User: The target is a VapC toxin family PIN domain ribonuclease from Gammaproteobacteria: MIYCDTSSLVKLYIIEEHSLWVRETFREQELVTSKVALPEMFSALSRRFDEGTLTESQLQVLKTNILSDWETFTVLDFEELRAAEMVLEHHLRGFDAVHLATALLLQERVEQPVPFSTFDSRLHHAAVAAGLQVLSPEKRPTG

The starting antibody Fv, with heavy (HC) and light (LC) chains each numbered sequentially: VH: QVQLKQSDAELVKPGASVKISCKASGYTFTRSQMHWVKQKPEQGLDWIGYILPASGSTKYNEKFKDKVTLTADKSSSTASMHLNSLTSEDSAVYFCKRQLPFGSYWGQGTTLTVSS VL: DILMTQSHKFMSTSVGDRVSITCKASQDIGFWLAWYQQKPGRSPKVLIYSAALRGTGVPDRFTGSGSGTDFTLTISNVQSEDLTDYFCQQDLLPPYTFGVGTKLELK

Backbone model:
Amino acid sequence: MIYCDTSSLVKLYIIEEHSLWVRETFREQELVTSKVALPEMFSALSRRFDEGTLTESQLQVLKTNILSDWETFTVLDFEELRAAEMVLEHHLRGFDAVHLATALLLQERVEQPVPFSTFDSRLHHAAVAAGLQVLSPEKRPTG
Amino acid sequence: QVQLKQSDAELVKPGASVKISCKASGYTFTRSQMHWVKQKPEQGLDWIGYILPASGSTKYNEKFKDKVTLTADKSSSTASMHLNSLTSEDSAVYFCKRQLPFGSYWGQGTTLTVSS
Amino acid sequence: DILMTQSHKFMSTSVGDRVSITCKASQDIGFWLAWYQQKPGRSPKVLIYSAALRGTGVPDRFTGSGSGTDFTLTISNVQSEDLTDYFCQQDLLPPYTFGVGTKLELK
Repeated sequence: MIYCDTSSLVKLYIIEEHSLWVRETFREQELVTSKVALPEMFSALSRRFDEGTLTESQLQVLKTNILSDWETFTVLDFEELRAAEMVLEHHLRGFDAVHLATALLLQERVEQPVPFSTFDSRLHHAAVAAGLQVLSPEKRPTG
Repeated sequence: QVQLKQSDAELVKPGASVKISCKASGYTFTRSQMHWVKQKPEQGLDWIGYILPASGSTKYNEKFKDKVTLTADKSSSTASMHLNSLTSEDSAVYFCKRQLPFGSYWGQGTTLTVSS
Repeated sequence: DILMTQSHKFMSTSVGDRVSITCKASQDIGFWLAWYQQKPGRSPKVLIYSAALRGTGVPDRFTGSGSGTDFTLTISNVQSEDLTDYFCQQDLLPPYTFGVGTKLELK
């Protein structure tokens, strides 16, 4: 399983830097995320539509594909107090803190390392500092 | 590990209905889309549709929407395709396919022969 | 619907050669393209997904390239077991259409 924030999940749907790496890395993995990822992904689509980088037909296709895939993801609720602490401790935006807190709670419950995927630099550093194994296209296994 | 076991070949008469089943094992049935594909000799492959086993939600190729009904039974991890009002044009091999964002697993296929 | 065109239904080659099979989409599909191999009487097997990523257990002699509308499956050092059928499929939007296929034959 891999915990994915919105910056990672968006790369499954939009062609951009590292999209092929994401598709290869998430191959045959259970994808885990927070409930907040759905509105965040739709926000990313809305911005691209408003900027003119998506046509209306492309927007509708992507919305449909995201919603159908959403049923196949493991989607977790979040603990708001733990997320609020992550904001202050790591200087994160609110939804980034939700992703970090949710991944940490998942790792505690499954009692094994849960790989974490993000392309946000601040969230990446916070996740490393919090003790998560962070997946990156430029990271090499130490071994 | 991942297996999709399809029901046996069928020989049926025009005007009949048939149900082709696909039993999944080796993965969590509700966490993948189940797709169906038709293959006629010399005409290639046609995508029929998919079902989301968790909700029962479906998407059909418009070409098949009046011919095909897709269902999924979570308790038996079995997806099924019902074809109605069979004609000789429905004679084909039908595949179920577990779809991942980045790969797929195919069943062994079920040959349907519609003959007088 | 997105039309997937494989311009050659048949291609002749020899063992040890390099062959390229093409697929063209009627509109931009980005990298949402898969290549399948199918042997007679068997189900299709994914060779390439996302235009360029090899499926599990697929030999290095199979490479995918292209994006947008023009895609290529290249087989280097063709083996006798490679003399079979190859299909492309777009997986961007339903209906998820296939090319008609290309049969690779011994010259």

Reply: Every structure and binding outcome here is a prediction, not a measurement.

User: Is the LC p.Ser50Thr mutant predicted to bind less well than the starting reference?

Reply: Yes, far less well. LC Ser50, in CDR-L2, hydrogen-bonds to target Arg23. Threonine keeps a hydroxyl, yet no reliable bound arrangement emerges, perhaps because its extra methyl has no room.

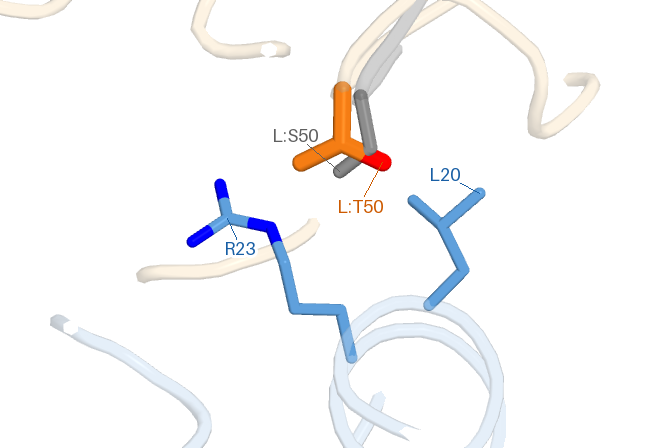
LC p.Ser50Thr laid onto the reference pose, with the old side chain gray, the new one orange, and target Leu20 and Arg23 blue. In every panel, a dashed line is a polar contact in that particular model; the description keeps to bonds found in a majority of the models.

User: I'm deciding whether to order HC p.Gln33His. Is it expected to bind better or worse?

Reply: Better; predicted binding improves greatly, making this the reference. In CDR-H1, HC Gln33 hydrogen-bonds to target Ser68 and Asp69, and histidine keeps only the Ser68 bond. HC Arg31 gains a bond to the backbone of target Phe73, while HC Ser55 loses one to target Glu71. That exchange doesn't readily explain so large a gain.

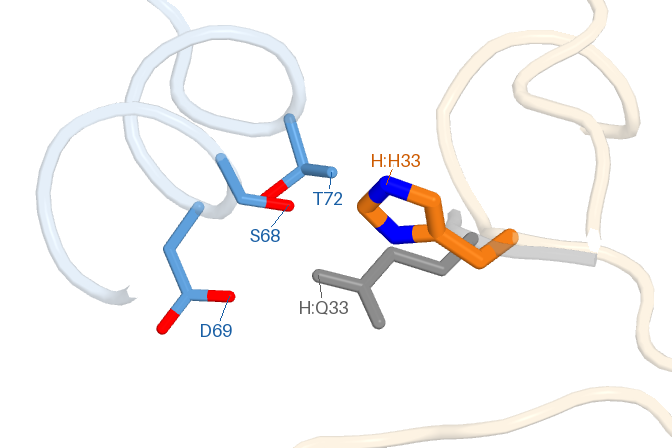
HC p.Gln33His beside target Ser68, Asp69 and Thr72.

User: Suppose someone swaps in LC p.Leu92Phe. Would that be an upgrade?

Reply: No, more of a wash in the predictions, so leucine stays. Either residue at this CDR-L3 position rests against target Val61 and hydrogen-bonds through its backbone to target Asn65. The larger ring appears to add nothing.

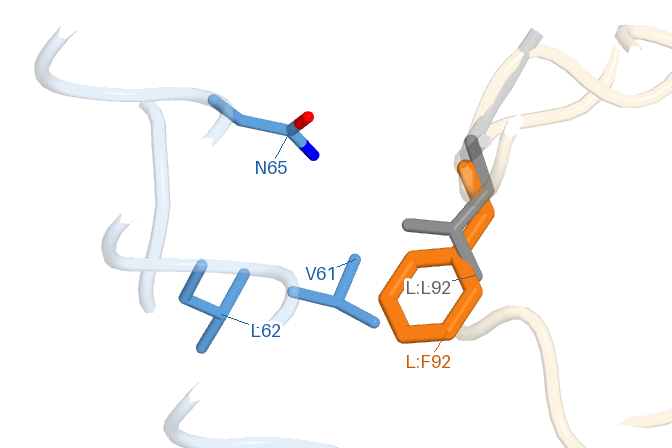
LC p.Leu92Phe near target Val61, Leu62 and Asn65.

User: Does HC p.Arg31Lys weaken predicted binding?

Reply: No, it is predicted to bind far better and becomes the reference. HC Arg31, in CDR-H1, lies against target Thr74 and hydrogen-bonds to it and to the Phe73 backbone. The shorter lysine keeps the positive charge but only grazes target Thr72, Phe73 and Thr74, so the contacts leave the gain unexplained.

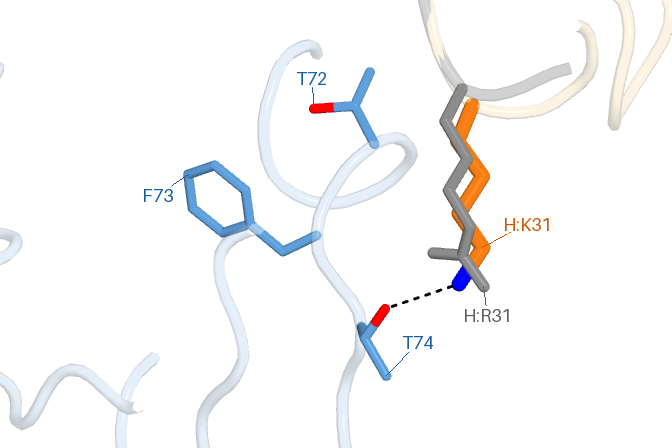
HC p.Arg31Lys with target Thr72, Phe73 and Thr74.

User: If I order LC p.Phe31Asp, should I expect better or worse binding?

Reply: Worse; computed binding drops sharply. LC Phe31, in CDR-L1, nestles against target Ile15, Ser19, Leu20 and Arg23, whereas the mutant has no trustworthy pose. A small carboxylate is probably a poor substitute for a ring covering this largely nonpolar patch.

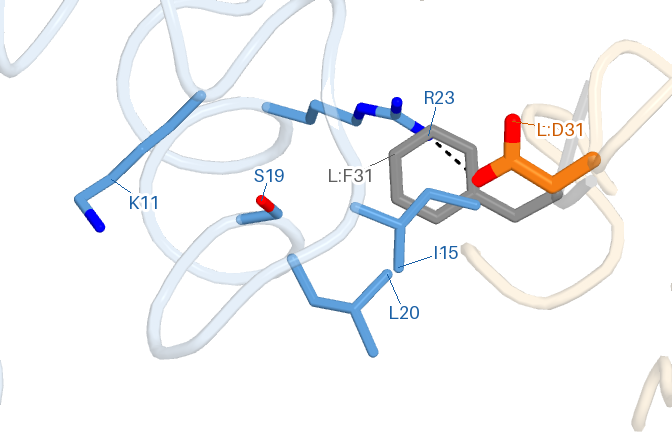
LC p.Phe31Asp among target Lys11, Ile15, Ser19, Leu20 and Arg23.

User: Would HC p.Tyr50Lys + LC p.Ser50Gly + LC p.Leu53Pro be an upgrade?

Reply: No, a large predicted downgrade. In CDR-H2, HC Lys50 hydrogen-bonds to target Ser68, which tyrosine only brushes, but HC His33 loses its bond there. LC Gly50 bonds to target Arg23 through its backbone, and LC Pro53 retains leucine's contacts with target Leu20, Arg23 and Glu24. Elsewhere, HC Phe102 leaves target Phe26. Flexible glycine and rigid proline may disturb CDR-L2, though no single substitution can be blamed.

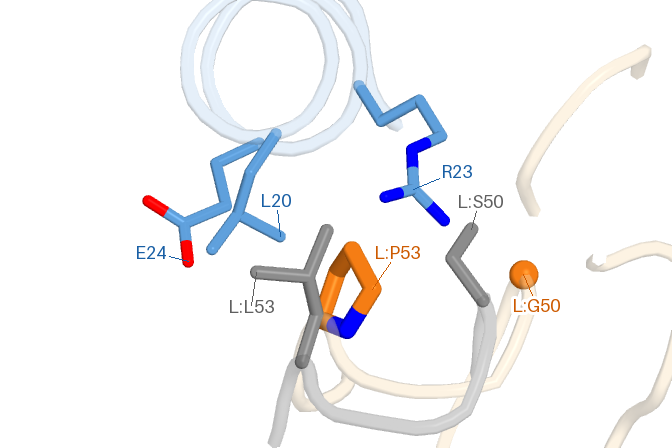
LC p.Ser50Gly + LC p.Leu53Pro beside target Leu20, Arg23 and Glu24.

User: Is HC p.Ser57Thr + HC p.Pro101Arg + LC p.Gly30Phe modelled to bind less well than the reference?

Reply: No, about as well, and the reference stands. In CDR-H3, HC Pro101 hardly reaches the target, while arginine lies along target Phe26, Arg27, Glu28, Leu31 and Phe73 and hydrogen-bonds to Thr72. In CDR-L1, LC Phe30 covers target Ile15, Gln58 and Leu62, where glycine just skims Ile15. HC position 57 stays marginal to target Glu71. Losses may offset the gains: HC His33 gives up target Ser68, and HC Phe102 comes off target Phe26 and Arg27.

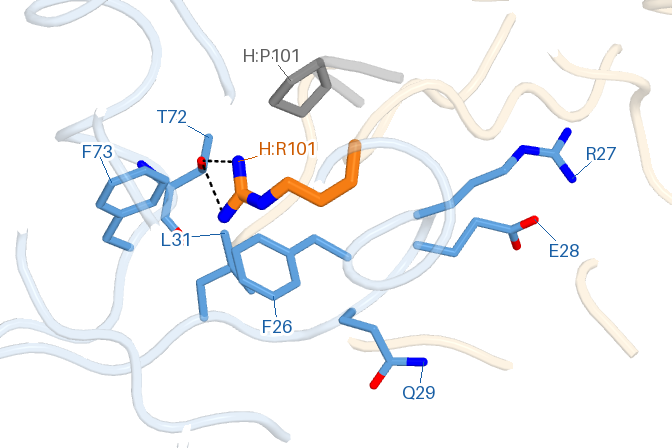
HC p.Pro101Arg with target Phe26 to Gln29, Leu31, Thr72 and Phe73.

User: I'm considering ordering LC p.Ser50Val. Better or worse?

Reply: Worse; predicted binding falls steeply, with no dependable pose. Valine lacks the hydroxyl that serine offers target Arg23. Since threonine has one and also fares badly, their shared branched shape is a plausible problem.

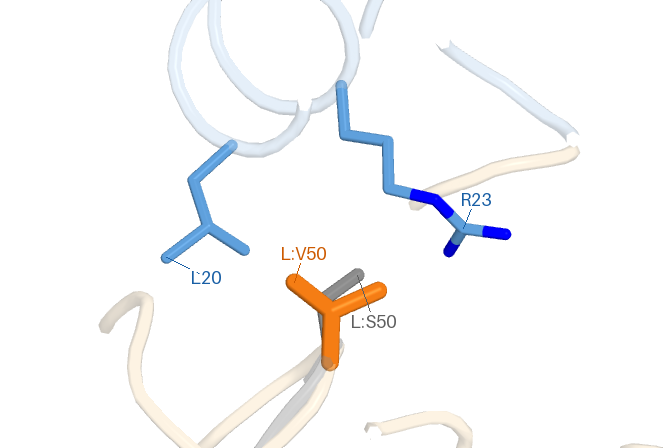
LC p.Ser50Val laid onto the reference pose near target Leu20 and Arg23.

User: Suppose LC p.Leu53Phe goes in. Is that an upgrade?

Reply: No, a major downgrade in the predictions. LC Leu53, in CDR-L2, fits against target Leu20, Arg23 and Glu24, and the mutant cannot be placed with confidence. Phenylalanine is also hydrophobic, so its broad, flat shape may be the trouble.

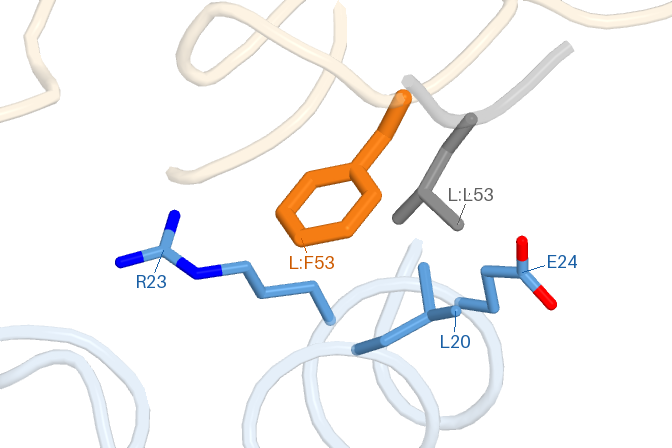
LC p.Leu53Phe next to target Leu20, Arg23 and Glu24.

User: Is LC p.Tyr49Arg expected to bind less well?

Reply: Yes, much less well. The framework residue LC Tyr49 leans on target Arg27. Arginine keeps that contact and forms a salt bridge with target Glu24, but brings its positive charge close to Arg27. Repulsion may outweigh the bridge, and LC Trp32 also loses contact with target Ile15.

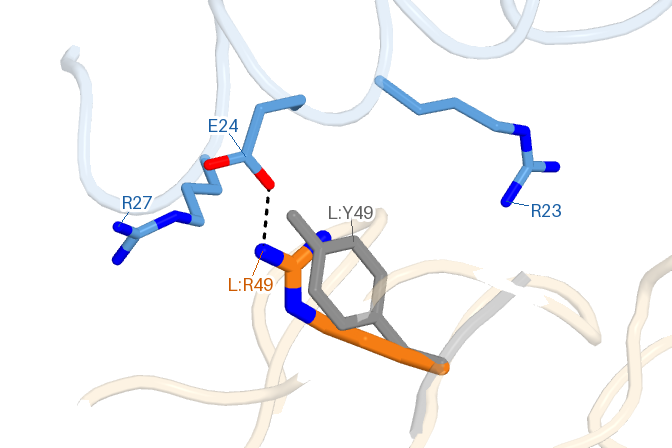
LC p.Tyr49Arg with target Arg23, Glu24 and Arg27.

User: Before I order HC p.Tyr50Ser + HC p.Leu52Lys + LC p.Tyr49Asp, does it look better or worse?

Reply: Neither; predicted binding is about the same, so none is kept. LC Asp49 replaces tyrosine's packing with a salt bridge to target Arg27. In CDR-H2, HC Lys52 contacts target Ser68 as well as leucine's partner Glu71, while HC Ser50 loses tyrosine's faint touch on Ser68. HC Ser55 regains its bond to target Glu71 as HC His33 loses its own to target Ser68. These changes may cancel out.

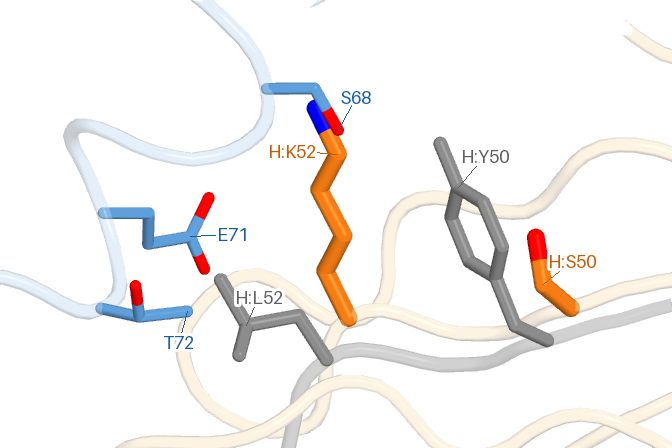
HC p.Tyr50Ser + HC p.Leu52Lys near target Ser68, Glu71 and Thr72.

User: Would swapping in LC p.Leu53Val be an upgrade?

Reply: No, it is computed to be a severe downgrade. Valine still meets target Arg23 and Glu24 but, unlike leucine, falls short of Leu20. LC Phe31 also loses target Ser19 and Leu20, and LC Trp32 loses target Ile15. Leucine's reach may help seat the neighboring aromatic residues.

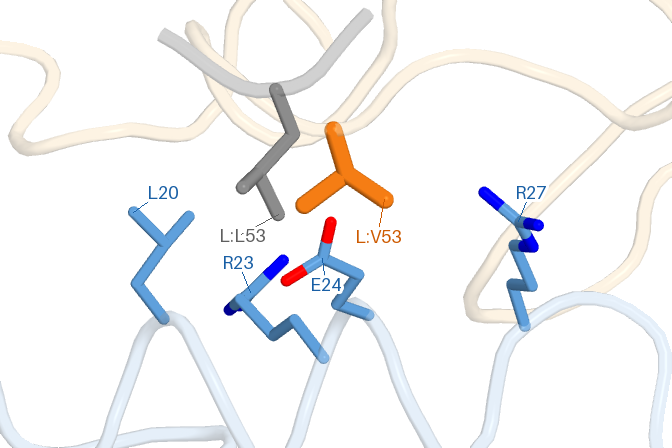
LC p.Leu53Val beside target Leu20, Arg23, Glu24 and Arg27.

User: Does HC p.Pro101His + LC p.Phe31Asp + LC p.Tyr49Lys bind less well in the predictions?

Reply: Yes, less well. HC His101 reaches target Leu31 and Phe73, which proline does not. LC Asp31 keeps target Ile15 and forms a salt bridge with Arg23, but lacks the ring's contacts with Ser19 and Leu20. LC Lys49 leaves target Arg27, and LC Trp32 comes away from target Ile15 and Leu62. Lost LC packing plausibly dominates, consistent with LC p.Phe31Asp alone.

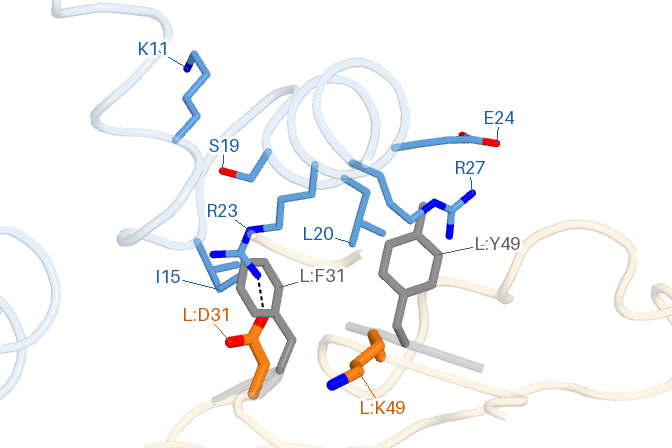
LC p.Phe31Asp + LC p.Tyr49Lys with target Ile15, Ser19, Leu20, Arg23, Glu24 and Arg27.

User: I'm weighing an order for LC p.Ser50Arg. Better or worse than the reference?

Reply: Worse; modelled binding drops heavily, and no credible complex forms. Serine's hydrogen-bond partner is target Arg23, so a long, positive side chain here probably brings both crowding and repulsion.

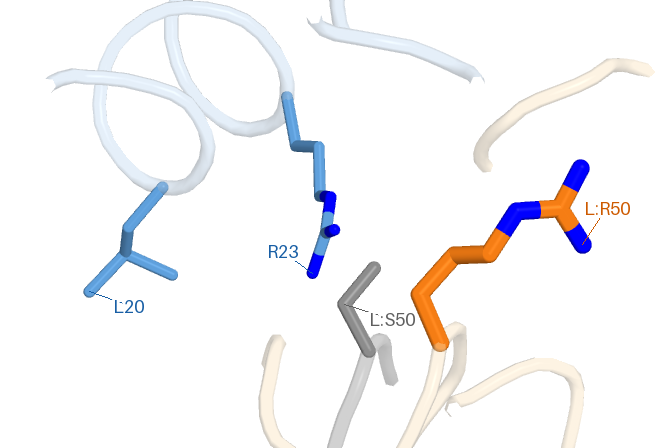
LC p.Ser50Arg near target Leu20 and Arg23.

User: Suppose someone introduces LC p.Arg54Tyr. An upgrade?

Reply: No, a large predicted downgrade. This CDR-L2 position hydrogen-bonds to target Arg27 through its backbone with either side chain, and LC Tyr49 even gains a bond to target Glu24. The contacts don't account for the drop.

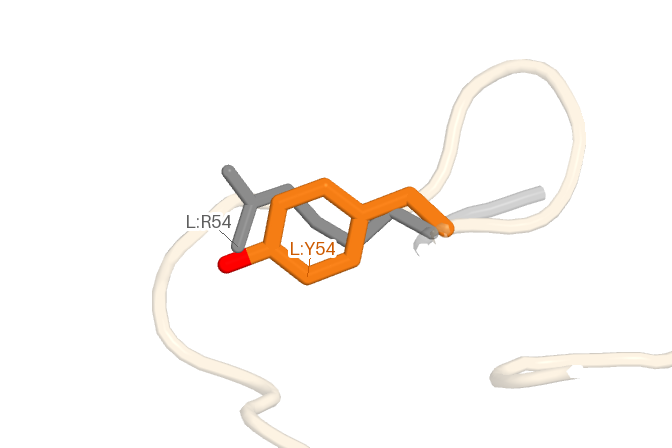
LC p.Arg54Tyr, with no target residue close enough to draw.

User: Is HC p.Leu52Phe + HC p.Pro101Arg + HC p.Gly103Ser predicted to bind less well?

Reply: No, it is predicted to bind better and becomes the reference. HC Phe52 extends leucine's packing from target Glu71 to Thr72. Replacing the loosely engaged proline, HC Arg101 lies against target Leu31, Asp69 and Phe73 and hydrogen-bonds to Thr72 and the Gln29 backbone. HC Ser103 bonds to target Arg27 and Glu28, where glycine has no lasting contact. HC Phe102 loses target Phe26. The substitutions share the credit, especially as the earlier mutant containing HC Arg101 only breaks even.

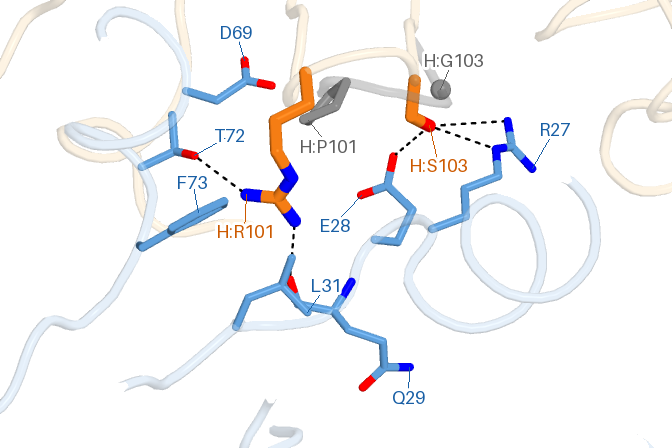
HC p.Pro101Arg + HC p.Gly103Ser among target Arg27, Glu28, Gln29, Leu31, Asp69, Thr72 and Phe73.

User: I'm deciding on HC p.Arg98Tyr + HC p.Arg101Gln + LC p.Tyr49Trp. Better or worse?

Reply: Worse; predicted binding drops, and the reference holds. In CDR-H3, HC Tyr98 forfeits arginine's salt bridge to target Glu28. HC Gln101 contacts target Arg27, Leu31 and the Glu28 backbone but lacks arginine's bonds to Gln29 and Thr72. LC Trp49 merely grazes target Arg27, which tyrosine rests against. Any of these losses could contribute, despite new bonds from HC His33 and HC Tyr50 to target Glu71 and Ser68, respectively.

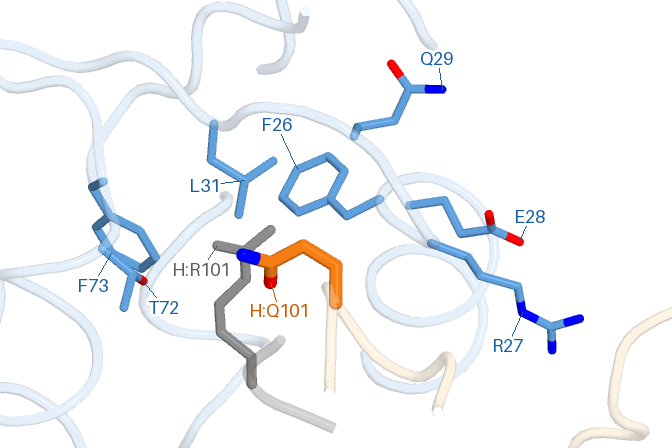
HC p.Arg101Gln, with the reference laid onto the new pose, near target Phe26 to Gln29, Leu31, Thr72 and Phe73.

User: Which design comes out best, and what does this target want from a binder?

Reply: The best carries HC p.Arg31Lys + HC p.Gln33His + HC p.Leu52Phe + HC p.Pro101Arg + HC p.Gly103Ser. It has a confidently modelled interface and is predicted to bind far better than the start: VH: QVQLKQSDAELVKPGASVKISCKASGYTFTKSHMHWVKQKPEQGLDWIGYIFPASGSTKYNEKFKDKVTLTADKSSSTASMHLNSLTSEDSAVYFCKRQLRFSSYWGQGTTLTVSS VL: DILMTQSHKFMSTSVGDRVSITCKASQDIGFWLAWYQQKPGRSPKVLIYSAALRGTGVPDRFTGSGSGTDFTLTISNVQSEDLTDYFCQQDLLPPYTFGVGTKLELK

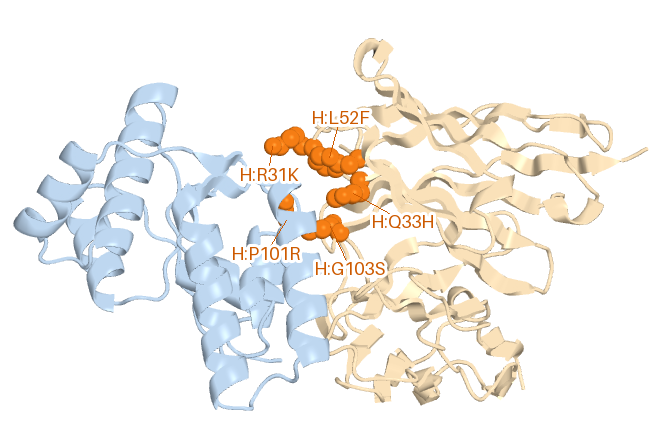
The whole final complex, with the target pale blue, the binder pale orange and side chains that differ from the start as orange spheres.

The predictions favor keeping the LC surface: aromatic LC Phe31 over target Ile15 and Leu20, small, polar LC Ser50 at target Arg23, and LC Leu53 long enough to reach target Leu20. LC Tyr49 suits target Arg27, although aspartate is tolerated in one combination. LC position 92, at target Val61, accepts leucine or phenylalanine.

On the HC, they favor Lys31 and His33, for reasons the contacts leave unclear. As a group, they also favor aromatic HC Phe52 at target Glu71 and Thr72, long, hydrogen-bonding HC Arg101 between target Gln29 and Thr72, and a small hydroxyl at HC Ser103 for target Arg27 and Glu28. Positive HC Arg98 opposite target Glu28 appears worth retaining.

They disfavor branched or bulky residues at LC position 50, valine or phenylalanine at LC 53, aspartate at LC 31, positive charge at LC 49 and tyrosine at LC 54. Extra contacts alone do not ensure better predicted binding, particularly when existing ones are lost in exchange.